# Substitutions in a minibinder against a rhodanese domain-containing protein

The target was a rhodanese domain-containing protein from an Acidobacteriota bacterium.

Target sequence: MPEIRQLSASEAAALIESDPTIERVDVRTEQEREIAAIAGFRLLDRKYHDQLRLLDRDTPIVFQCHHGIRSQHAAEYFRQQGFTTLYNLHGGIDAWSLVVDPSVPRY

Starting binder sequence: QEEEMSPEERMEIFLKINEGPTPETIKKLKEKVKNNKKARKILKSILREISHLFGEEFKEEIEF

A model of the two together, with the target as the first chain:
């Protein structure tokens, strides 16, 4: 069973920089995105969910939410769907704002 | 024993909430999970996490 790898905000930023093709999934609400968003992350709605399920199972995917809890559950779902290269942003966009990009608002 | 509900069931809850947590959507989710104590617990947890972002009508919906 593939592991869901927990990334600190610093590790996630480095990974995304080194592999700009990595799928970046925002597991929050549309309302939360209006307040703050990490560039390049796309909201997990029904359309994006269906598109993601068509990707190759070894496609690397990073999941992000507010504090890393909702995104962990989303990663577990995609693991069940056979995805093998799954990352969770530990501490979510909140940690990202503190450590990587202070211009991203906290809420 | 480690998982309270299947990841697929959790994903359906997330998709509904991520598309717009309106009082109507929350009411439908409560009905969908009413016979599953673990699912109700998960829904309550999610709603509490995001409750501060929305208005008074949303806060009424998180009580059950």
């Amino acid at each position: 069973m593939p592991e869901i790898r927990q990334l600190s905000a610093s590790e996630a930023a480095a990974l995304i920089e080194s592999d700009p093709t990595i799928e970046r999934v925002d597991v929050r609400t549309e309302q939360e995105r209006e307040i703050a968003a990490i560039a390049g992350f796309r909201l997990l709605d029904r359309k994006y969910h269906d598109q993601l399920r068509l990707l190759d199972r070894d496609t690397p995917i990073v999941f992000q939410c507010h504090h890393g809890i909702r995104s962990q559950h989303a990663a577990e779902y995609f693991r069940q769907q056979g995805f093998t290269t799954l990352y969770n942003l530990h501490g979510g966009i909140d940690a990202w704002s503190l450590v990587v990009d202070p211009s991203v608002p906290r809420y | 024993q480690e998982e309270e509900m299947s990841p697929e069931e959790r994903m359906e809850i997330f998709l509904k909430i991520n598309e717009g947590p309106t009082p109507e959507t929350i009411k439908k989710l409560k009905e969908k999970v009413k016979n599953n104590k673990k699912a109700r617990k998960i829904l309550k947890s999610i709603l509490r996490e995001i409750s501060h972002l929305f208005g008074e009508e949303f806060k009424e919906e998180i009580e059950f």

All structures and binding outcomes described here were computed, and none was measured.

## Helix 3, the adjoining loop and Met11

Against the starting design, E49L was predicted to leave a poorer binder. Glu49, in binder helix 3, had formed a salt bridge with target Arg70, which leucine cannot do. The mutant could not be placed reliably on the target, so this explanation remained an inference.

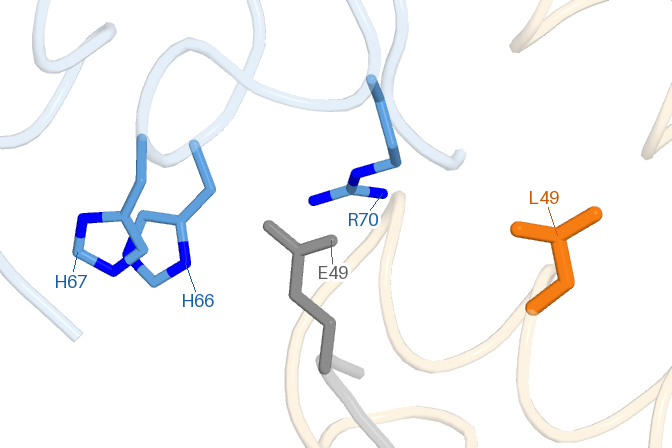
E49L laid onto the earlier pose, with the old side chain in gray, the new one in orange and target His66, His67 and Arg70 in blue. These views use one predicted model apiece and draw its polar contacts as dashes; the description keeps to bonds found in a majority of the models.

The loop substitution F54S gave a binder predicted to be about as tight as the starting design. Phe54 had rested against target Gln31, which serine only grazed, suggesting that this packing contributed little.

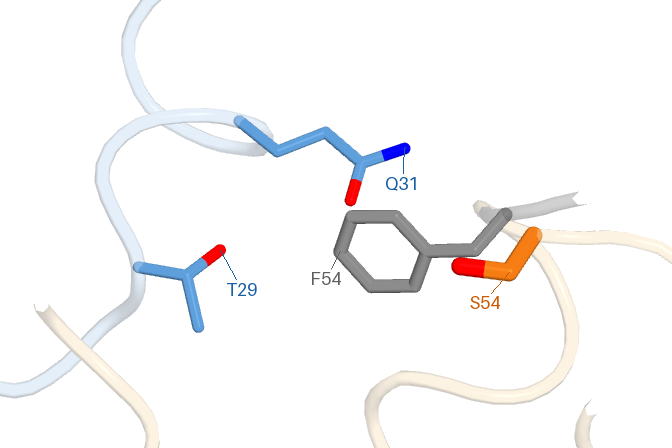
F54S beside target Thr29 and Gln31.

After M11N, the predicted affinity was lower. Met11, in binder helix 1, had lain among target Leu44, His49, Ala74 and Tyr77. No dependable pose emerged for the mutant, but a short polar amide probably suited this largely hydrophobic patch poorly.

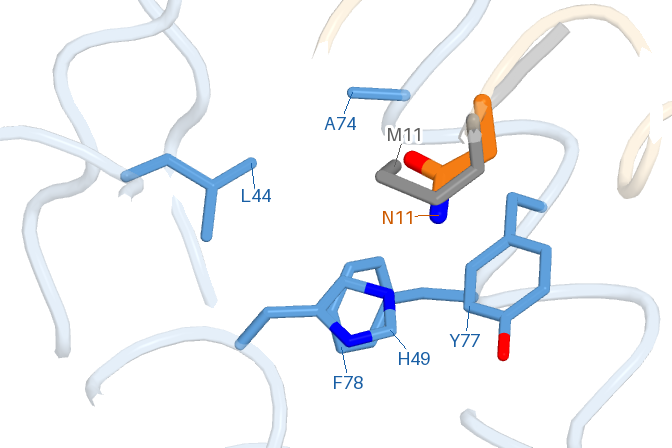
M11N with target Leu44, His49, Ala74, Tyr77 and Phe78.

Together, I42M and I50M in helix 3 left the computed affinity far higher. Ile42 had lacked a lasting contact and Ile50 had only skimmed the target, whereas Met42 packed against target His73 and Met50 against Arg70. Binder Ser45 also gained a hydrogen bond to His73. Longer, flexible side chains plausibly reached the surface better, although neither substitution could be credited alone. Both were carried forward in the best design so far.

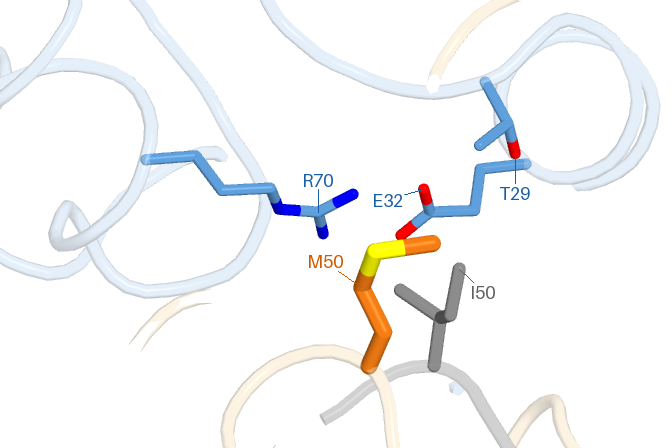
I50M with target Thr29, Glu32 and Arg70.

With F54Y, predicted binding deteriorated relative to the best design so far. Binder Phe54 by then had no stable partner, and tyrosine merely brushed target Thr29 and Gln31. These contacts did not explain the loss.

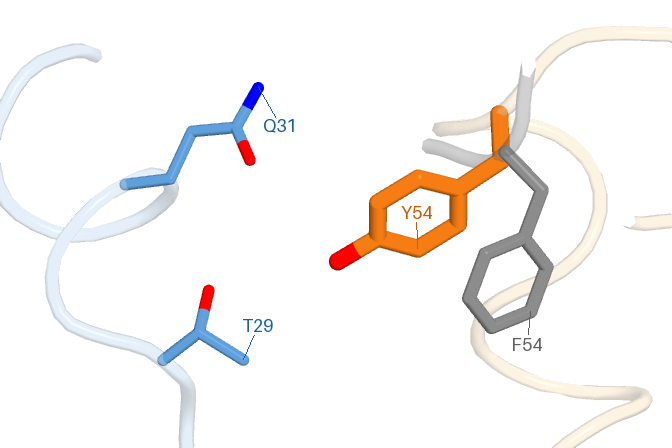
F54Y beside target Thr29 and Gln31.

## The contact faces of helices 1 and 3

The modelled grip of the mutant carrying E8Q and L53K loosened. In helix 1, Gln8 settled against target Tyr77, which Glu8 had scarcely reached. In helix 3, Lys53 gave up the packing of Leu53 against target Glu32, and the hydrogen bond from binder Ser45 to target His73 also disappeared. This mutant alone could not separate the two effects.

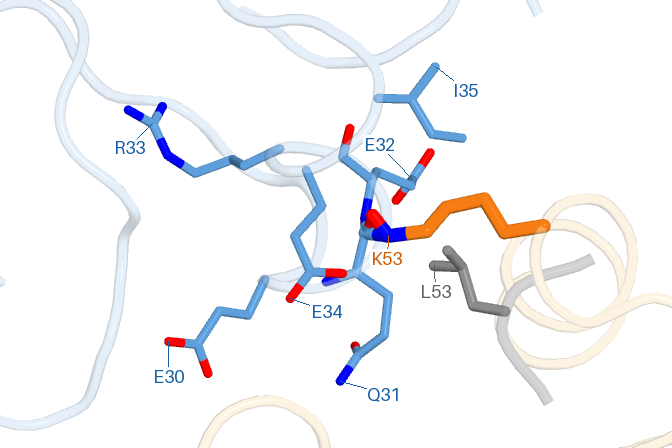
L53K near target Gln31, Glu32, Glu34 and Ile35, with the old binder laid onto the new pose.

Against the best design so far, M11I was predicted to make a poorer binder. Isoleucine kept the contacts with target His49 and Tyr77 but lost Leu44. Since asparagine had also fared worse, the position seemed to need methionine's reach as well as its hydrophobicity.

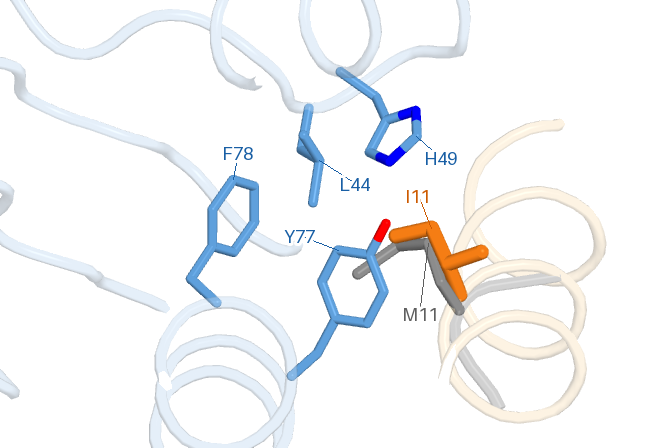
M11I with target Leu44, His49, Tyr77 and Phe78.

N18D, in helix 1, produced a binder predicted to be far looser than the best design so far. Asn18 had hydrogen-bonded to the backbone of target Arg28 and Leu44, whereas aspartate made only glancing contact. Its carboxylate cannot donate hydrogen bonds, and the charge was probably costly to shield from water.

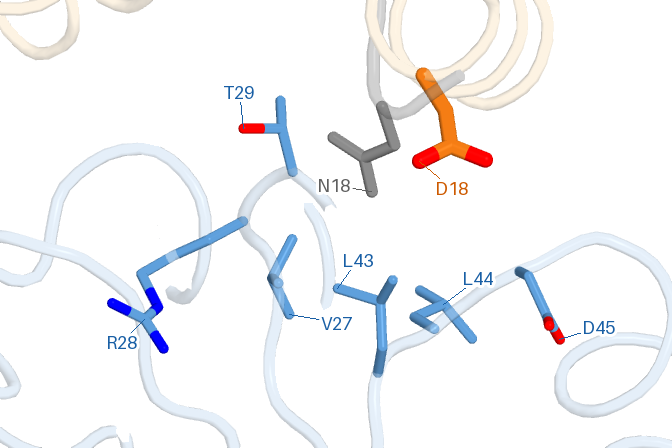
N18D with target Arg28, Thr29, Leu43 and Leu44.

After L53K alone, the computed affinity was far lower. Packing against target Glu32 gave way to a faint contact with Ile35, and binder Glu49 lost contacts with target His67 and Gly68. Lysine formed no salt bridge despite the acidic residues nearby, suggesting that nonpolar packing mattered more here than complementary charge.

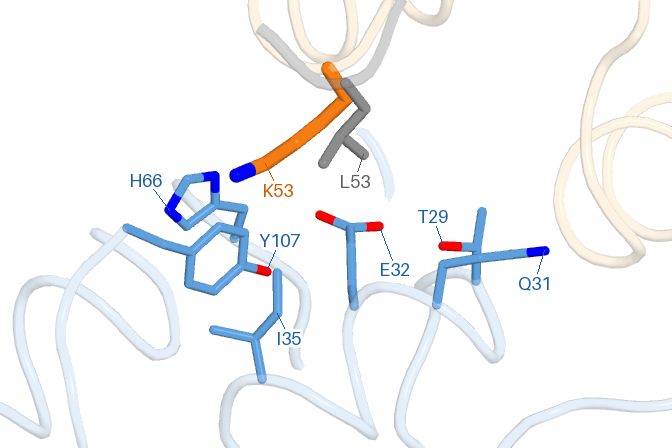
L53K with target Glu32, Ile35, His66 and Tyr107.

The combination of E19Q and E49F appeared to leave the predicted affinity far lower. Binder Glu19 had paired with target Arg46, while Glu49 had paired with target Arg70 and hydrogen-bonded to the backbone from His67 to Arg70. The mutant had no trustworthy pose. A phenyl ring cannot replace a carboxylate in such a network, a reading consistent with E49L, though E19Q may have contributed.

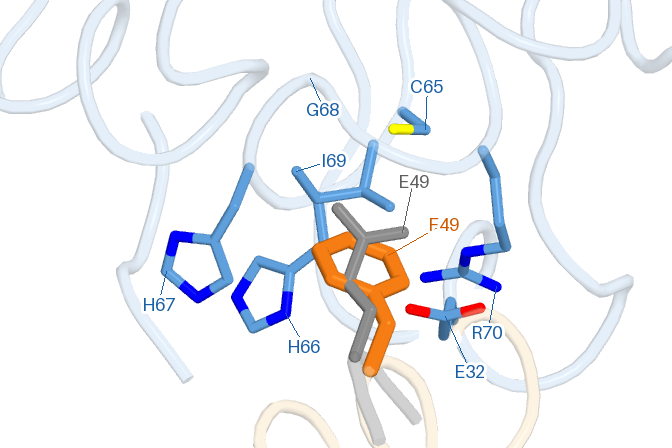
E49F laid onto the earlier pose, beside target Glu32 and Cys65 through Arg70.

For I46V combined with L53K, predicted binding deteriorated sharply. In helix 3, Ile46 had leaned on target Arg70 and Leu53 on target Glu32. The mutant's position was too uncertain to assign new contacts, but L53K alone had already produced a large loss.

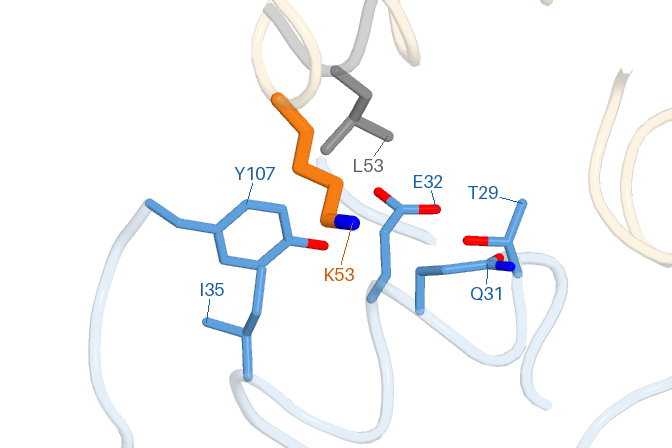
L53K, from the mutant also carrying I46V, with target Gln31, Glu32, Ile35 and Tyr107.

The predicted grip of the E12D mutant neither tightened nor loosened appreciably. Aspartate preserved the salt bridge from helix 1 to target Arg46, so the shorter acid apparently sufficed. Glu12 was retained.

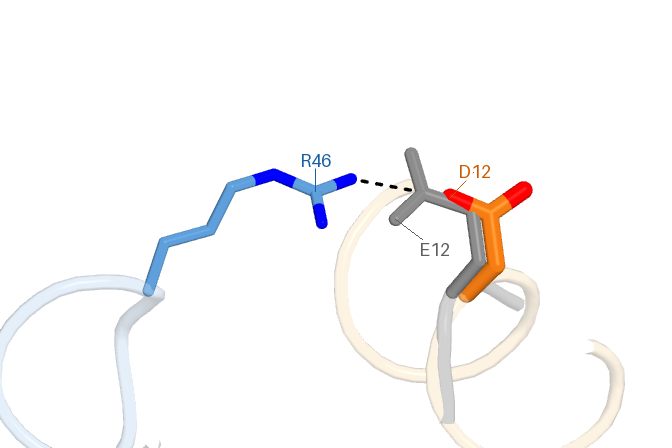
E12D beside target Arg46.

Against the best design so far, I46V alone was predicted to leave a weaker binder. Valine still met target Arg70, so the contacts offered no clear explanation, although the smaller side chain may have filled the space less well.

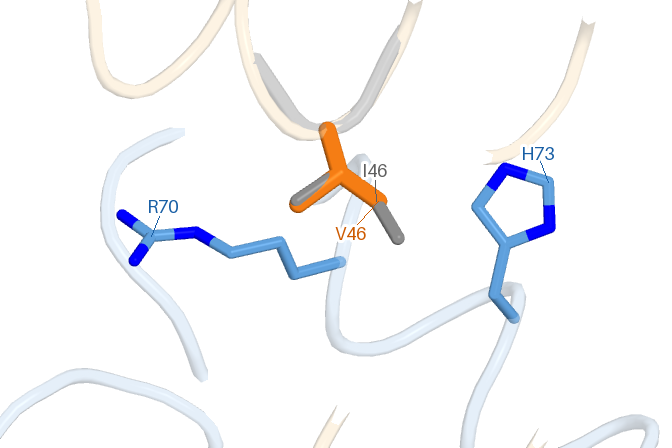
I46V with target Arg70 and His73.

## Helix 1 from position 8 to position 18

N18L yielded a binder predicted to be tighter than the best design so far, and it was carried forward. Leucine exchanged asparagine's hydrogen bonds for packing against target Val27 and Arg28, while binder Ile46 gained contact with target His73. Taken with N18D, this suggested a site that tolerated a neutral amide, disfavored negative charge and preferred nonpolar packing.

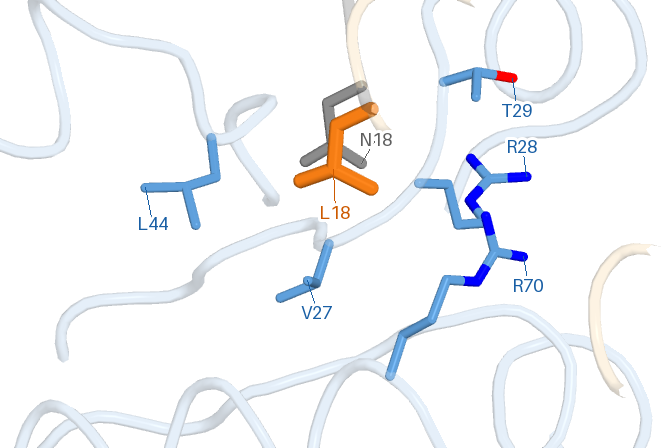
N18L with target Val27, Arg28, Thr29, Leu44 and Arg70.

After E8K and L18M together, the expected affinity was lower. Binder Lys8, like the glutamate before it, hardly engaged the target. Met18 kept target Arg28 but traded Val27 for Arg70. Either a poorer fit at position 18 or the charge reversal near target Arg53 could have been responsible.

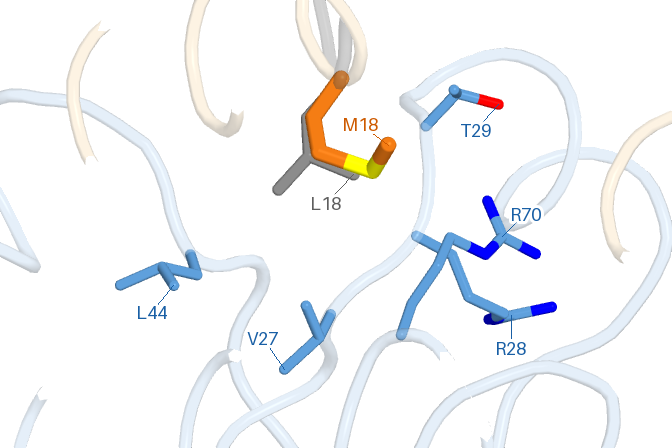
L18M with target Val27, Arg28 and Arg70.

E8D seemed to leave the computed affinity about where it was. Aspartate turned marginal contacts into a salt bridge with target Arg53 and a hydrogen bond to Tyr77, while binder Leu15 lost contact with target Asp45. The new polar bonds may only have repaid the cost of displacing water, and the substitution was not kept.

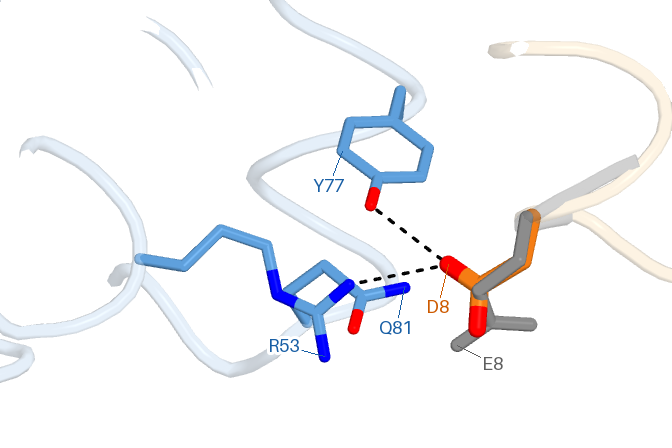
E8D with target Arg53, Tyr77 and Gln81.

With F14L, predicted binding improved on the best design so far. Binder Phe14 had lain against target Val27, Arg70, His73 and Ala74, and leucine kept all but His73. No added contact explained the gain, but a smaller aliphatic side chain may have fitted with less crowding. Leu14 was carried forward.

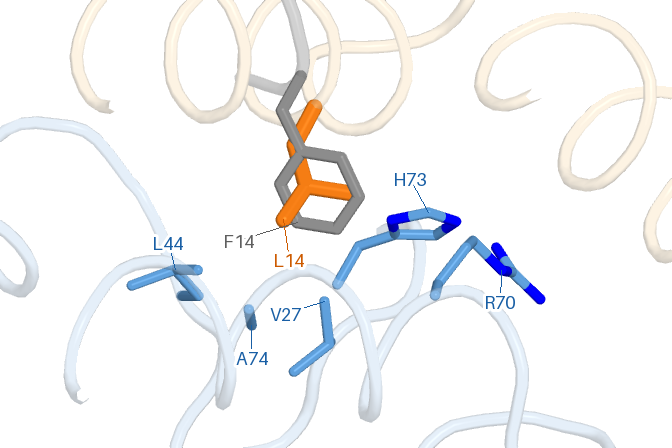
F14L with target Val27, Leu44, Arg70, His73 and Ala74.

## Polar positions and the N-terminal loop

The modelled grip of the mutant combining K16E and S45E was essentially unchanged. In helix 1, Glu16 removed a positive charge near target Arg46 but scarcely touched that residue. In helix 3, Glu45 hydrogen-bonded to target His73 as serine had. The effects may have been small or offsetting, and neither substitution was kept.

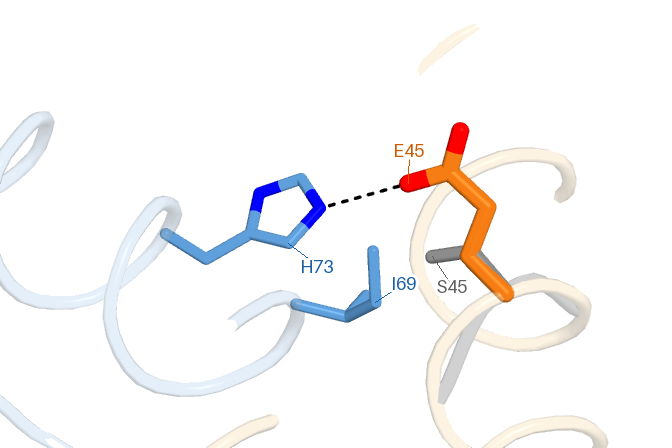
S45E with target Ile69 and His73.

Against the best design so far, E4K was predicted to leave binding much the same. Neither side chain at this binder loop position made a persistent target contact, which probably explained why charge reversal mattered little. Glu4 was retained.

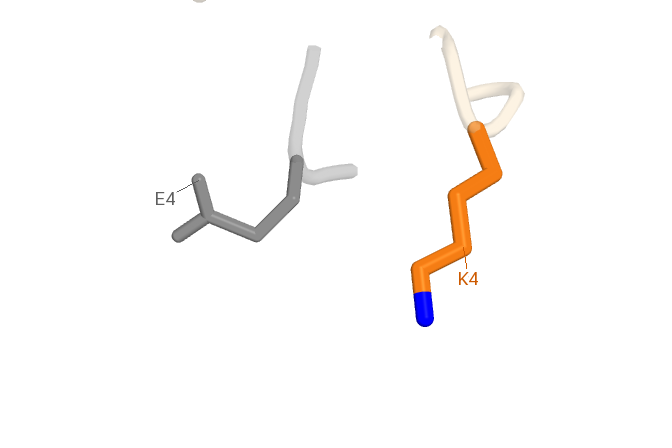
E4K, with the old binder laid onto the new pose and no target residue near enough to be drawn.

## The interface as a whole

The best design overall carried F14L, N18L, I42M and I50M, and was predicted to bind far better than the starting design.

Final binder sequence: QEEEMSPEERMEILLKILEGPTPETIKKLKEKVKNNKKARKMLKSILREMSHLFGEEFKEEIEF

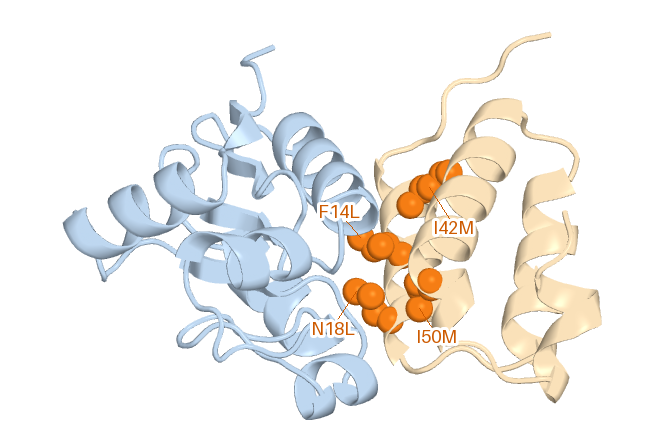
The final complex, with the target in pale blue, the binder in pale orange and the side chains that differ from the start as orange spheres.

On binder helix 1, the predictions favored a closely fitted nonpolar face: Met11 against target Leu44, His49 and Tyr77, with Leu14 and Leu18 around target Val27. Acidic side chains at binder positions 12 and 19 paired with target Arg46, and either acid served at 12.

On helix 3, they favored Glu49, which engaged target Arg70 and the preceding backbone. Around it they preferred nonpolar side chains with sufficient reach: the Met42 and Met50 pair and Ile46 over target Arg70 and His73, and Leu53 against target Glu32 and Tyr107.

The predictions disfavored aspartate at binder position 18, lysine at 53, tyrosine at 54, shorter side chains at 11 or 46, and hydrophobic replacements for Glu49. Adding a salt bridge at position 8 or reversing the charge at position 4 brought no clear predicted benefit, and every gain came with a change in nonpolar packing.